Researcher: The target is NADH-quinone oxidoreductase subunit E: MEELQGFTKEQVTKLDEIIEKHKEDSGKLIPMLEEVQALLGYVPVSVQERIASKTGISENRIYGVVSFYFFFTMKPRARHRVQICLGTACYVKGGKEIAEKIEKEFNVKPGESTKDGRFTYETTRCFGTCGLAPVIAVDGKVYGKVKPEEVMDILNEYK

The starting design is a 92-residue minibinder: QSMYEILRDAFRETSAEVKRMAEKYRALAEKDEEGRRIAKRLLKREIRRLVRRKMRGYSERLAASLYGMLVYQAFDVLGLEATPSDLLSFHQ

Computed backbone of the complex, before any changes:
Amino acid sequence: MEELQGFTKEQVTKLDEIIEKHKEDSGKLIPMLEEVQALLGYVPVSVQERIASKTGISENRIYGVVSFYFFFTMKPRARHRVQICLGTACYVKGGKEIAEKIEKEFNVKPGESTKDGRFTYETTRCFGTCGLAPVIAVDGKVYGKVKPEEVMDILNEYK
Amino acid sequence: QSMYEILRDAFRETSAEVKRMAEKYRALAEKDEEGRRIAKRLLKREIRRLVRRKMRGYSERLAASLYGMLVYQAFDVLGLEATPSDLLSFHQ
Repeated sequence: MEELQGFTKEQVTKLDEIIEKHKEDSGKLIPMLEEVQALLGYVPVSVQERIASKTGISENRIYGVVSFYFFFTMKPRARHRVQICLGTACYVKGGKEIAEKIEKEFNVKPGESTKDGRFTYETTRCFGTCGLAPVIAVDGKVYGKVKPEEVMDILNEYK
Repeated sequence: QSMYEILRDAFRETSAEVKRMAEKYRALAEKDEEGRRIAKRLLKREIRRLVRRKMRGYSERLAASLYGMLVYQAFDVLGLEATPSDLLSFHQ
């Protein structure tokens, strides 16, 4: 029985089921990888090797796809998710400045995770809370009327 | 919610349509080299239109990411090679 380091037996069983479900389909690679990432959270080289072994798709081709699209990641997701609203109301009320501060302080772009593994940084158009602009969310908790100087105080609560 | 979840949902909601879209061009793609080039061009155009509708109101970065994934899938369905130029052609 082959095991994958860092994954449960249940996860490995479900991974194999996903691979078998797509194995015979034309155009399978992206749909299969999407489901694999949804299941496991990321697609490390060990998982890529297992896919290659079971499908016959070359490891280089799989690696090329996983590394090309920011949608896929080979490392575990960050511990926290910070989202900033850049819809029109939030943008003009200081959202741009907040985004710039986060990006500078963490050396991160939208869709990326910080190098220390703390935050995945995302942008969105609307939280449904336009009266609270500018708005950020951390792990789903919404912070309204955020000033740029408050941003680091908020984020520093999340280790 | 997250950019990941947005792209995942958008991909799942469009993937089957893109597969059907690609199948319409199978005969053309199999005919000869000119047919392959035309099929690629028409698929990229159709997928660009689909992505612009689906990703209305989202950043261009998100839309371009979905576009590249769907173009790769469509070409993969037909056994066609997707070059970086193909995958990055959202704004063309």

Where do they meet?

Modeller: Binder helices 1, 3 and 4 cover the target's aromatic run of Phe68, Tyr69, Phe70 and Phe71, and a neighbouring stretch from Gly27 to Glu34. All structures and binding effects here are predicted, not measured.

Researcher: In binder helix 1, Glu5 forms a salt bridge with target Arg81, and Phe11 rests on target Ile30, Pro31 and Glu34. What does E5V+F11I do to affinity?

Modeller: Predicted affinity holds steady, so the starting design remains the current lead. Val5 makes no lasting contact, and Ile11 shifts to target Phe71. The salt bridge seems dispensable, and a smaller hydrophobe tolerable at 11.

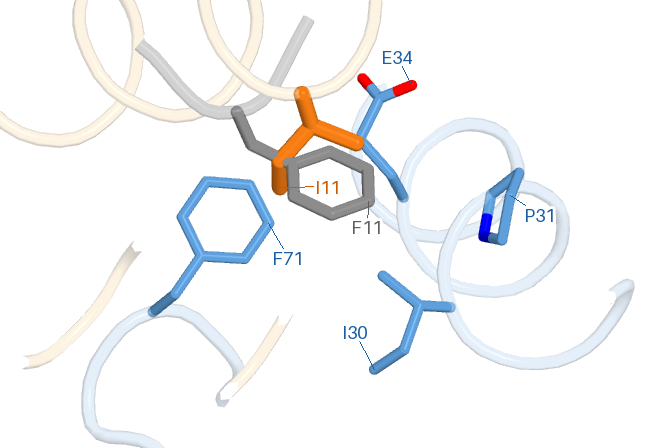
F11I, with the old side chain gray, the new one orange, and target Ile30, Pro31, Glu34 and Phe71 blue. These views use one predicted model apiece and draw its polar contacts as dashes; the text goes by what most predictions agree on, which may be fewer bonds.

Researcher: Binder Glu23 grazes target Ser26. Asp76, in helix 3, touches target Gly27, hydrogen-bonds to the Lys28 and Leu29 backbone, and pairs with target Arg61. Is E23Q+D76T likely to hurt?

Modeller: Yes, predicted binding suffers badly, and no reliable pose emerges. Threonine probably cannot replace the carboxylate's bonds, though the two edits aren't separated.

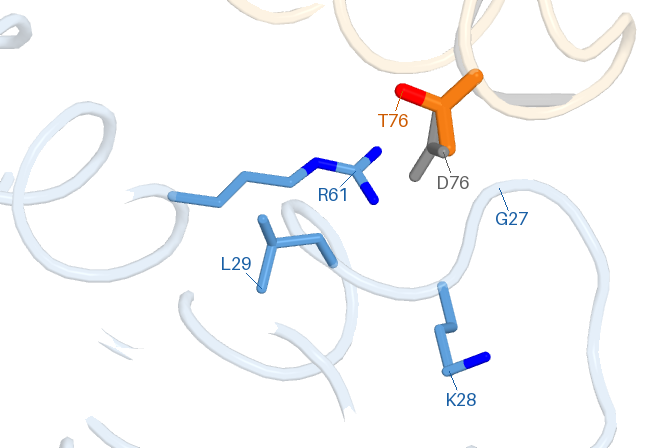
D76T laid onto the earlier pose, beside target Gly27, Lys28, Leu29 and Arg61.

Researcher: Binder Gly68 hydrogen-bonds through its backbone to target Tyr69. Which direction does binding move with G68D+D76P, which also replaces that aspartate?

Modeller: Sharply downward in the prediction, with no dependable pose. Proline may distort helix 3 while removing the carboxylate, and Asp68 may crowd the target's ring.

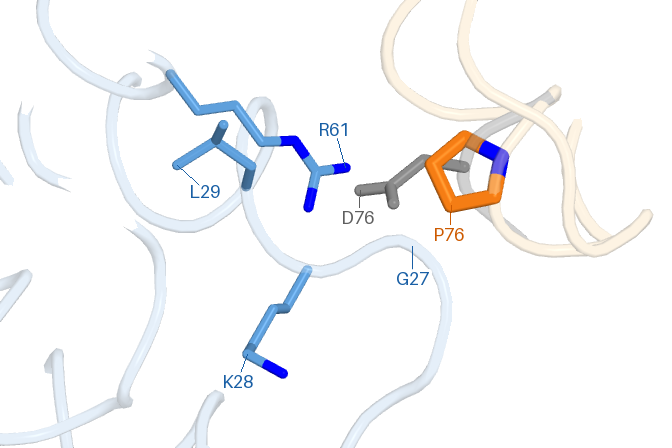
D76P laid onto the earlier pose, near target Gly27, Lys28, Leu29 and Arg61.

Researcher: Binder Ser2, in the opening loop, touches target Arg81, and Arg8 in helix 1 lies against target Phe71. What does S2W+R8V do to affinity?

Modeller: It lowers predicted affinity greatly and leaves the placement uncertain. Valine may be too short to cover that ring, or tryptophan's bulk may interfere.

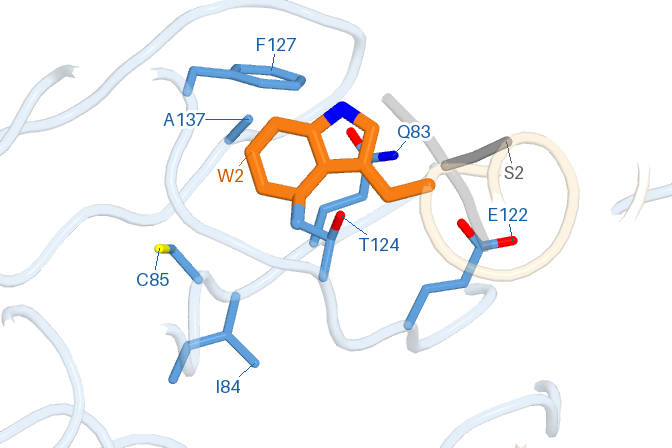
S2W with target residues including Gln83, Glu122 and Phe127.

Researcher: Binder Met69, in helix 3, nestles among target Ile30, Tyr69 and Phe71. Is M69R likely to hurt?

Modeller: Yes, the expected loss is large, and no convincing complex forms. Burying a charge among those hydrophobic groups probably costs too much.

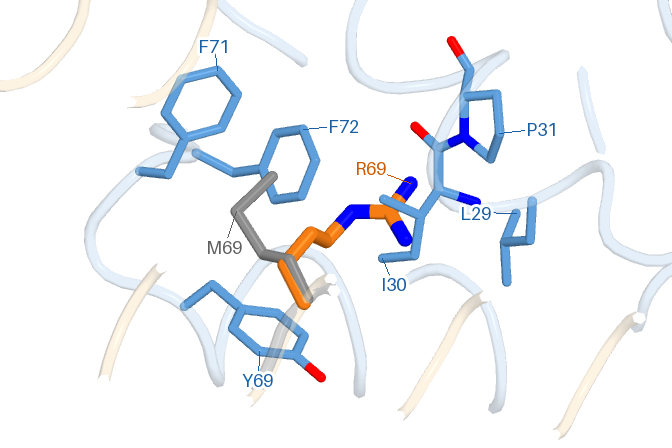
M69R laid onto the earlier pose, among target Ile30, Tyr69 and Phe71.

Researcher: Which way does binding move with S2Y+M69L, replacing that same methionine and the serine beside target Arg81?

Modeller: Predicted binding stays flat, and neither edit is kept. Tyr2 reaches target Gly140, while Leu69 retains methionine's partners, suggesting that this pocket needs hydrophobic character more than methionine itself.

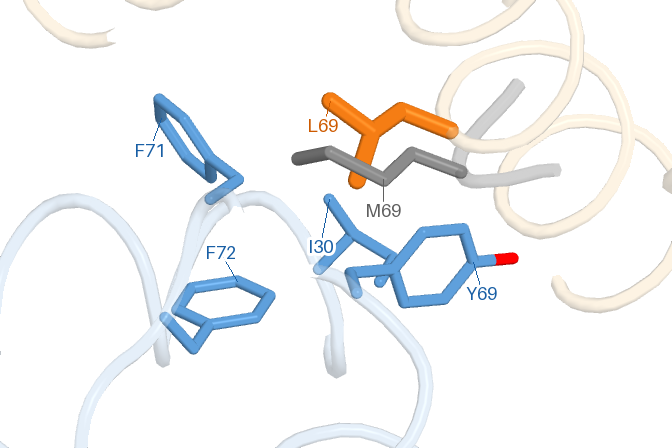
M69L with target Ile30, Tyr69, Phe71 and Phe72.

Researcher: Binder Phe11 still covers target Ile30, Pro31 and Glu34. What does F11K do to affinity?

Modeller: Computed affinity falls steeply, with no trustworthy pose. Despite the nearby glutamate, the target's isoleucine and proline apparently need a nonpolar neighbour.

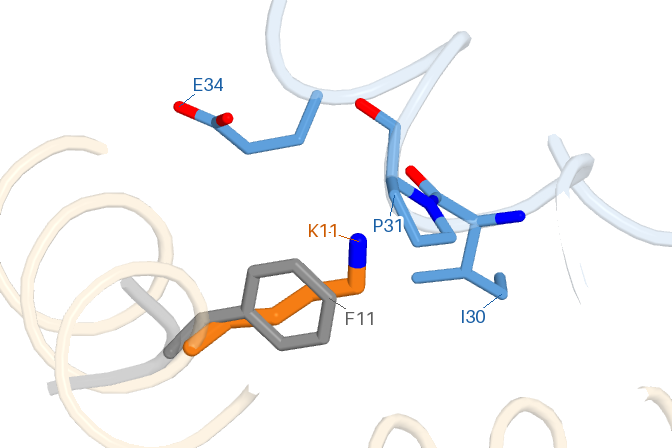
F11K laid onto the earlier pose, by target Ile30, Pro31 and Glu34.

Researcher: Binder Pro84, in helix 4, has no consistent target contact. Is P84K likely to hurt?

Modeller: No, it is predicted to help greatly, and this variant becomes the current lead. Lys84 only brushes target Phe68. Elsewhere, binder Arg61 gains contact with target Pro110 and a salt bridge to Glu112, while binder Ser2 and Glu5 loosen from target Arg81. Removing proline may let helix 4 settle better, but the local contact hardly explains such a gain.

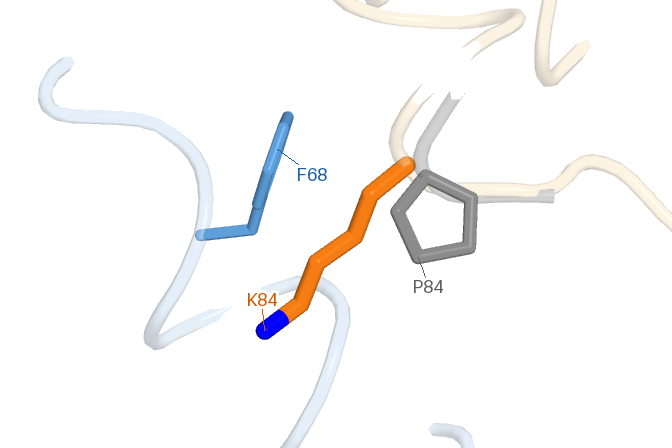
P84K beside target Phe68.

Researcher: Binder Ser2 now just skims target Arg81 and Glu122. Which direction does binding move with S2N?

Modeller: Downward, as modelled. Asn2 lightly touches target Arg79, His80 and Asp139, and binder Met3 trades target Pro110, Gly111 and Glu122 for Arg81. That rearrangement may account for the loss.

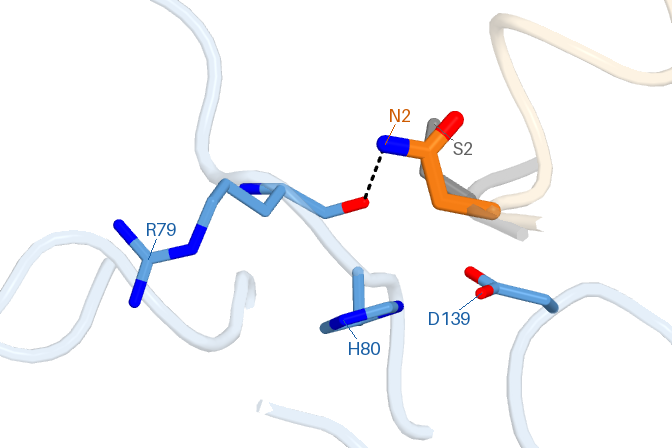
S2N near target Arg79, His80 and Asp139, with the old binder laid onto the new pose.

Researcher: Binder Gly68 holds its backbone against target Tyr69. What does G68L do to affinity?

Modeller: It cuts predicted affinity sharply. Leu68 contacts target Phe68 and Tyr69, but binder Met3 loses target Pro110, Gly111 and Glu122. A side chain here probably changes how the helix seats, so added contact need not mean a better fit.

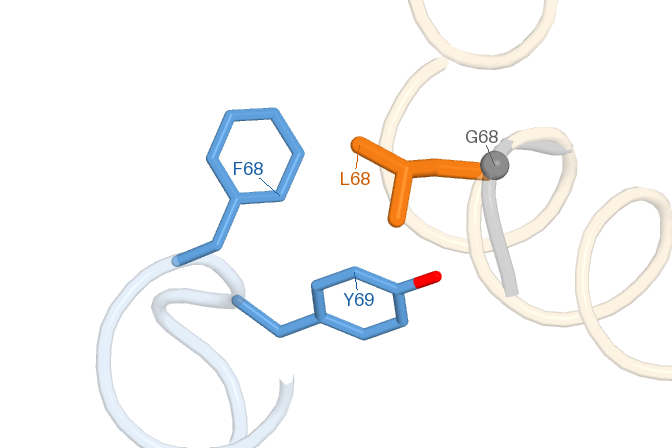
G68L against target Phe68 and Tyr69, with the old binder laid onto the new pose.

Researcher: Binder Leu7, in helix 1, spans target Phe70 and Phe71. Is L7I likely to hurt?

Modeller: Yes, weaker binding is predicted. Ile7 keeps only Phe71, and binder Arg61 loses its salt bridge. Branching closer to the backbone seems to prevent reaching both rings.

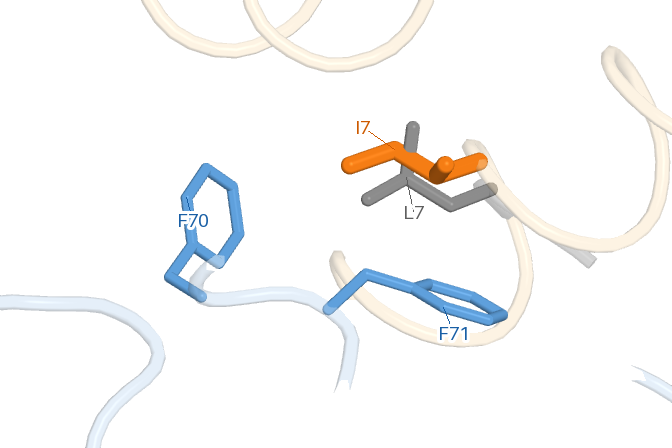
L7I with target Phe70 and Phe71.

Researcher: Binder Ser2 skims the target, while Asp32, in a binder loop, has no stable contact. Where does binding go with S2N+D32G?

Modeller: Downward in the prediction. Asn2 hydrogen-bonds to target Arg79's backbone, and Gly32 stays uninvolved. Binder Met3 loses the same contacts as with S2N alone, which suggests a shared cause.

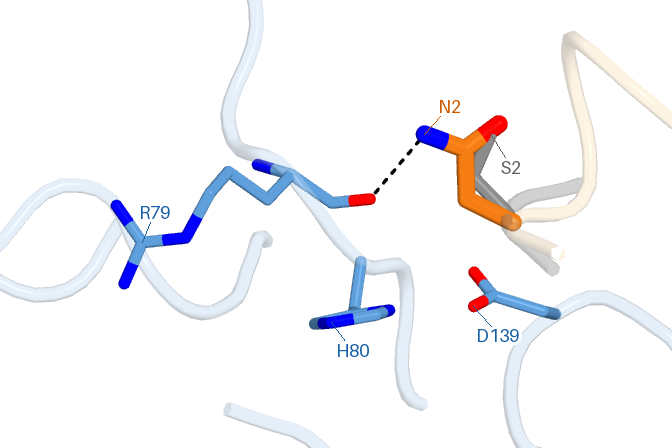
S2N by target Arg79, His80 and Asp139, with the old binder laid onto the new pose.

Researcher: In helix 3, binder Arg61 touches target Phe70 and the like-charged Lys109, and bonds to Pro110 and Glu112. Binder Ser65 also touches Phe70. What does R61K+S65E do to affinity?

Modeller: It raises predicted affinity, and both edits join the current lead. Lys61 keeps only Phe70. Glu65 lies along target Tyr69, Phe70 and Phe71, hydrogen-bonding to the backbone of both phenylalanines. A carboxylate suits exposed backbone amides, a plausible reason, though neither edit is isolated.

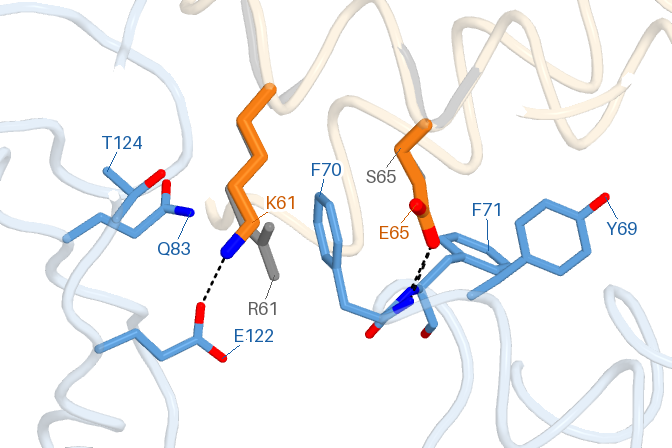
R61K+S65E near target Tyr69, Phe70 and Phe71, with the old binder laid onto the new pose.

Researcher: Binder Met3 now contacts target Phe70, Arg81 and Asp139, and Asp76 still holds the target's Lys28 and Leu29 backbone. Is M3H+D76Y likely to hurt?

Modeller: Yes, severely, by prediction. His3 has no lasting contact. Tyr76 leans on target Ser26, Gly27, Leu29 and Arg61 without the hydrogen bonds or salt bridge. Packing probably cannot replace those bonds, although His3 may share the blame.

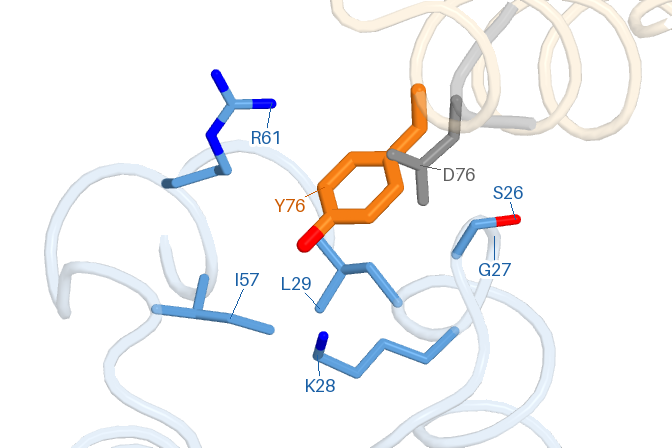
D76Y with target Ser26, Gly27, Leu29 and Arg61.

Researcher: Binder Arg8 lies on target Phe71, and Gly57, in a binder loop, grazes target Gly140 and Val142. Which direction does binding move with R8Y+G57S?

Modeller: Far downward, as computed. Tyr8 touches target Glu34, Gln37, Ala38 and Phe71, while binder Tyr4 loses Gln37 and Ser57 finds no partner. The new ring may displace Tyr4, or the loop may need glycine's flexibility.

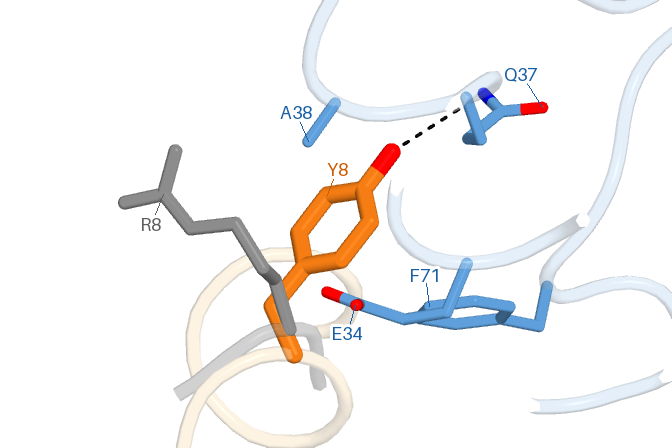
R8Y among target Glu34, Gln37, Ala38 and Phe71.

Researcher: Binder Gln73 touches target Pro31, a helical turn from Asp76 with its backbone bonds and salt bridge. What does Q73M+D76E do to affinity?

Modeller: Modelled affinity rises, and both edits are carried forward. Met73 covers target Gly27 and Pro31, and binder Lys19 gains a bond to target Ser26's backbone. Glu76 keeps the Lys28 and Leu29 bonds but drops the bridge to target Arg61, suggesting that the backbone bonds matter more. Either edit could supply the gain.

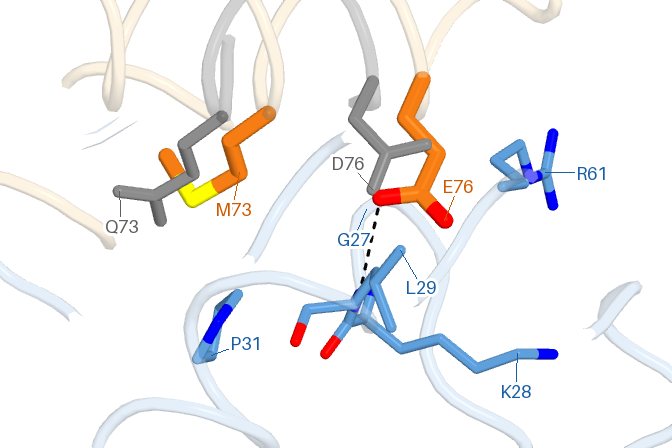
Q73M+D76E with target Gly27, Lys28, Leu29, Pro31 and Arg61.

Researcher: Binder Arg8 now touches target Glu34 and Phe71, and Glu65 holds the target's Phe70 and Phe71 backbone. Is R8I+E65R likely to hurt?

Modeller: Yes, a large loss is predicted, with no settled pose. Arginine cannot accept glutamate's hydrogen bonds, a likely cause, though shortening residue 8 may contribute.

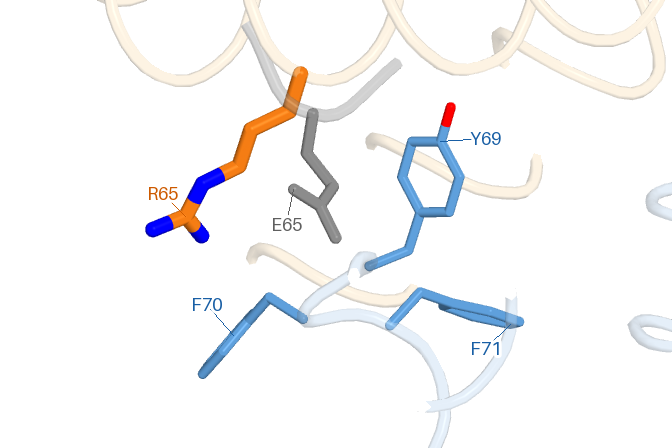
E65R beside target Tyr69, Phe70 and Phe71.

Researcher: Binder Phe11 covers target Ile30 and Pro31, and Lys84 now rests on target Phe68. Which way does binding move with F11E+K84R?

Modeller: Steeply downward in the prediction, and the pose is unresolved. Given F11K, charge at 11 is the likelier cause, and Arg84's own effect is unknown.

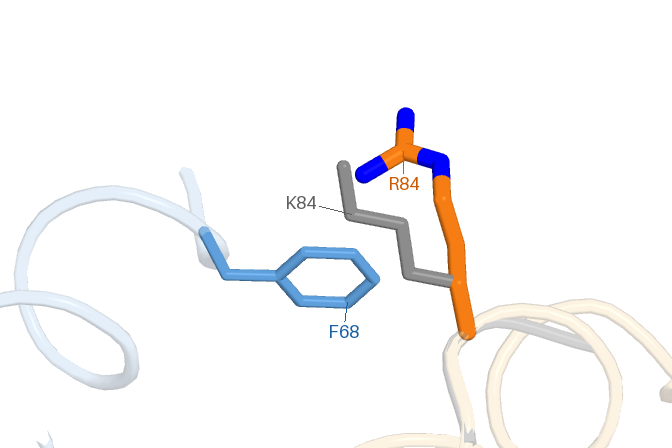
K84R laid onto the earlier pose, beside target Phe68.

Researcher: Which design is best overall?

Modeller: The one carrying R61K+S65E+Q73M+D76E+P84K, which has a confidently modelled interface and is predicted to bind far better than the start: QSMYEILRDAFRETSAEVKRMAEKYRALAEKDEEGRRIAKRLLKREIRRLVRRKMRGYSEKLAAELYGMLVYMAFEVLGLEATKSDLLSFHQ

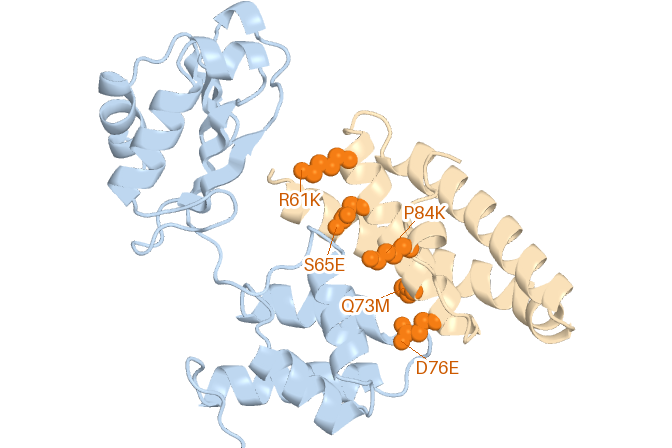
The final complex, with the target pale blue, the binder pale orange and the changed side chains as orange spheres.

Researcher: What does this target want from a binder?

Modeller: The predictions favor a hydrophobic centre flanked by carboxylates that bond to the target's backbone. On the binder, that means leucine at 7 spanning target Phe70 and Phe71, and nonpolar side chains at 11 and 69 around target Ile30 and Phe71. Glutamate at 65 meets the target's aromatic loop, and an acid at 76 meets target Lys28 and Leu29.

They also favor glycine at binder position 68 and lysine over proline at 84, with Lys61 and Met73 supported only in pairs. Binder Tyr4, Arg12, Tyr72, Leu87 and Leu88 make contacts too, but are untested. The predictions argue against charge at 11 or 69, bulk at 68, isoleucine at 7 and asparagine at 2, and, from paired edits only, against replacing Arg8 or giving up either carboxylate.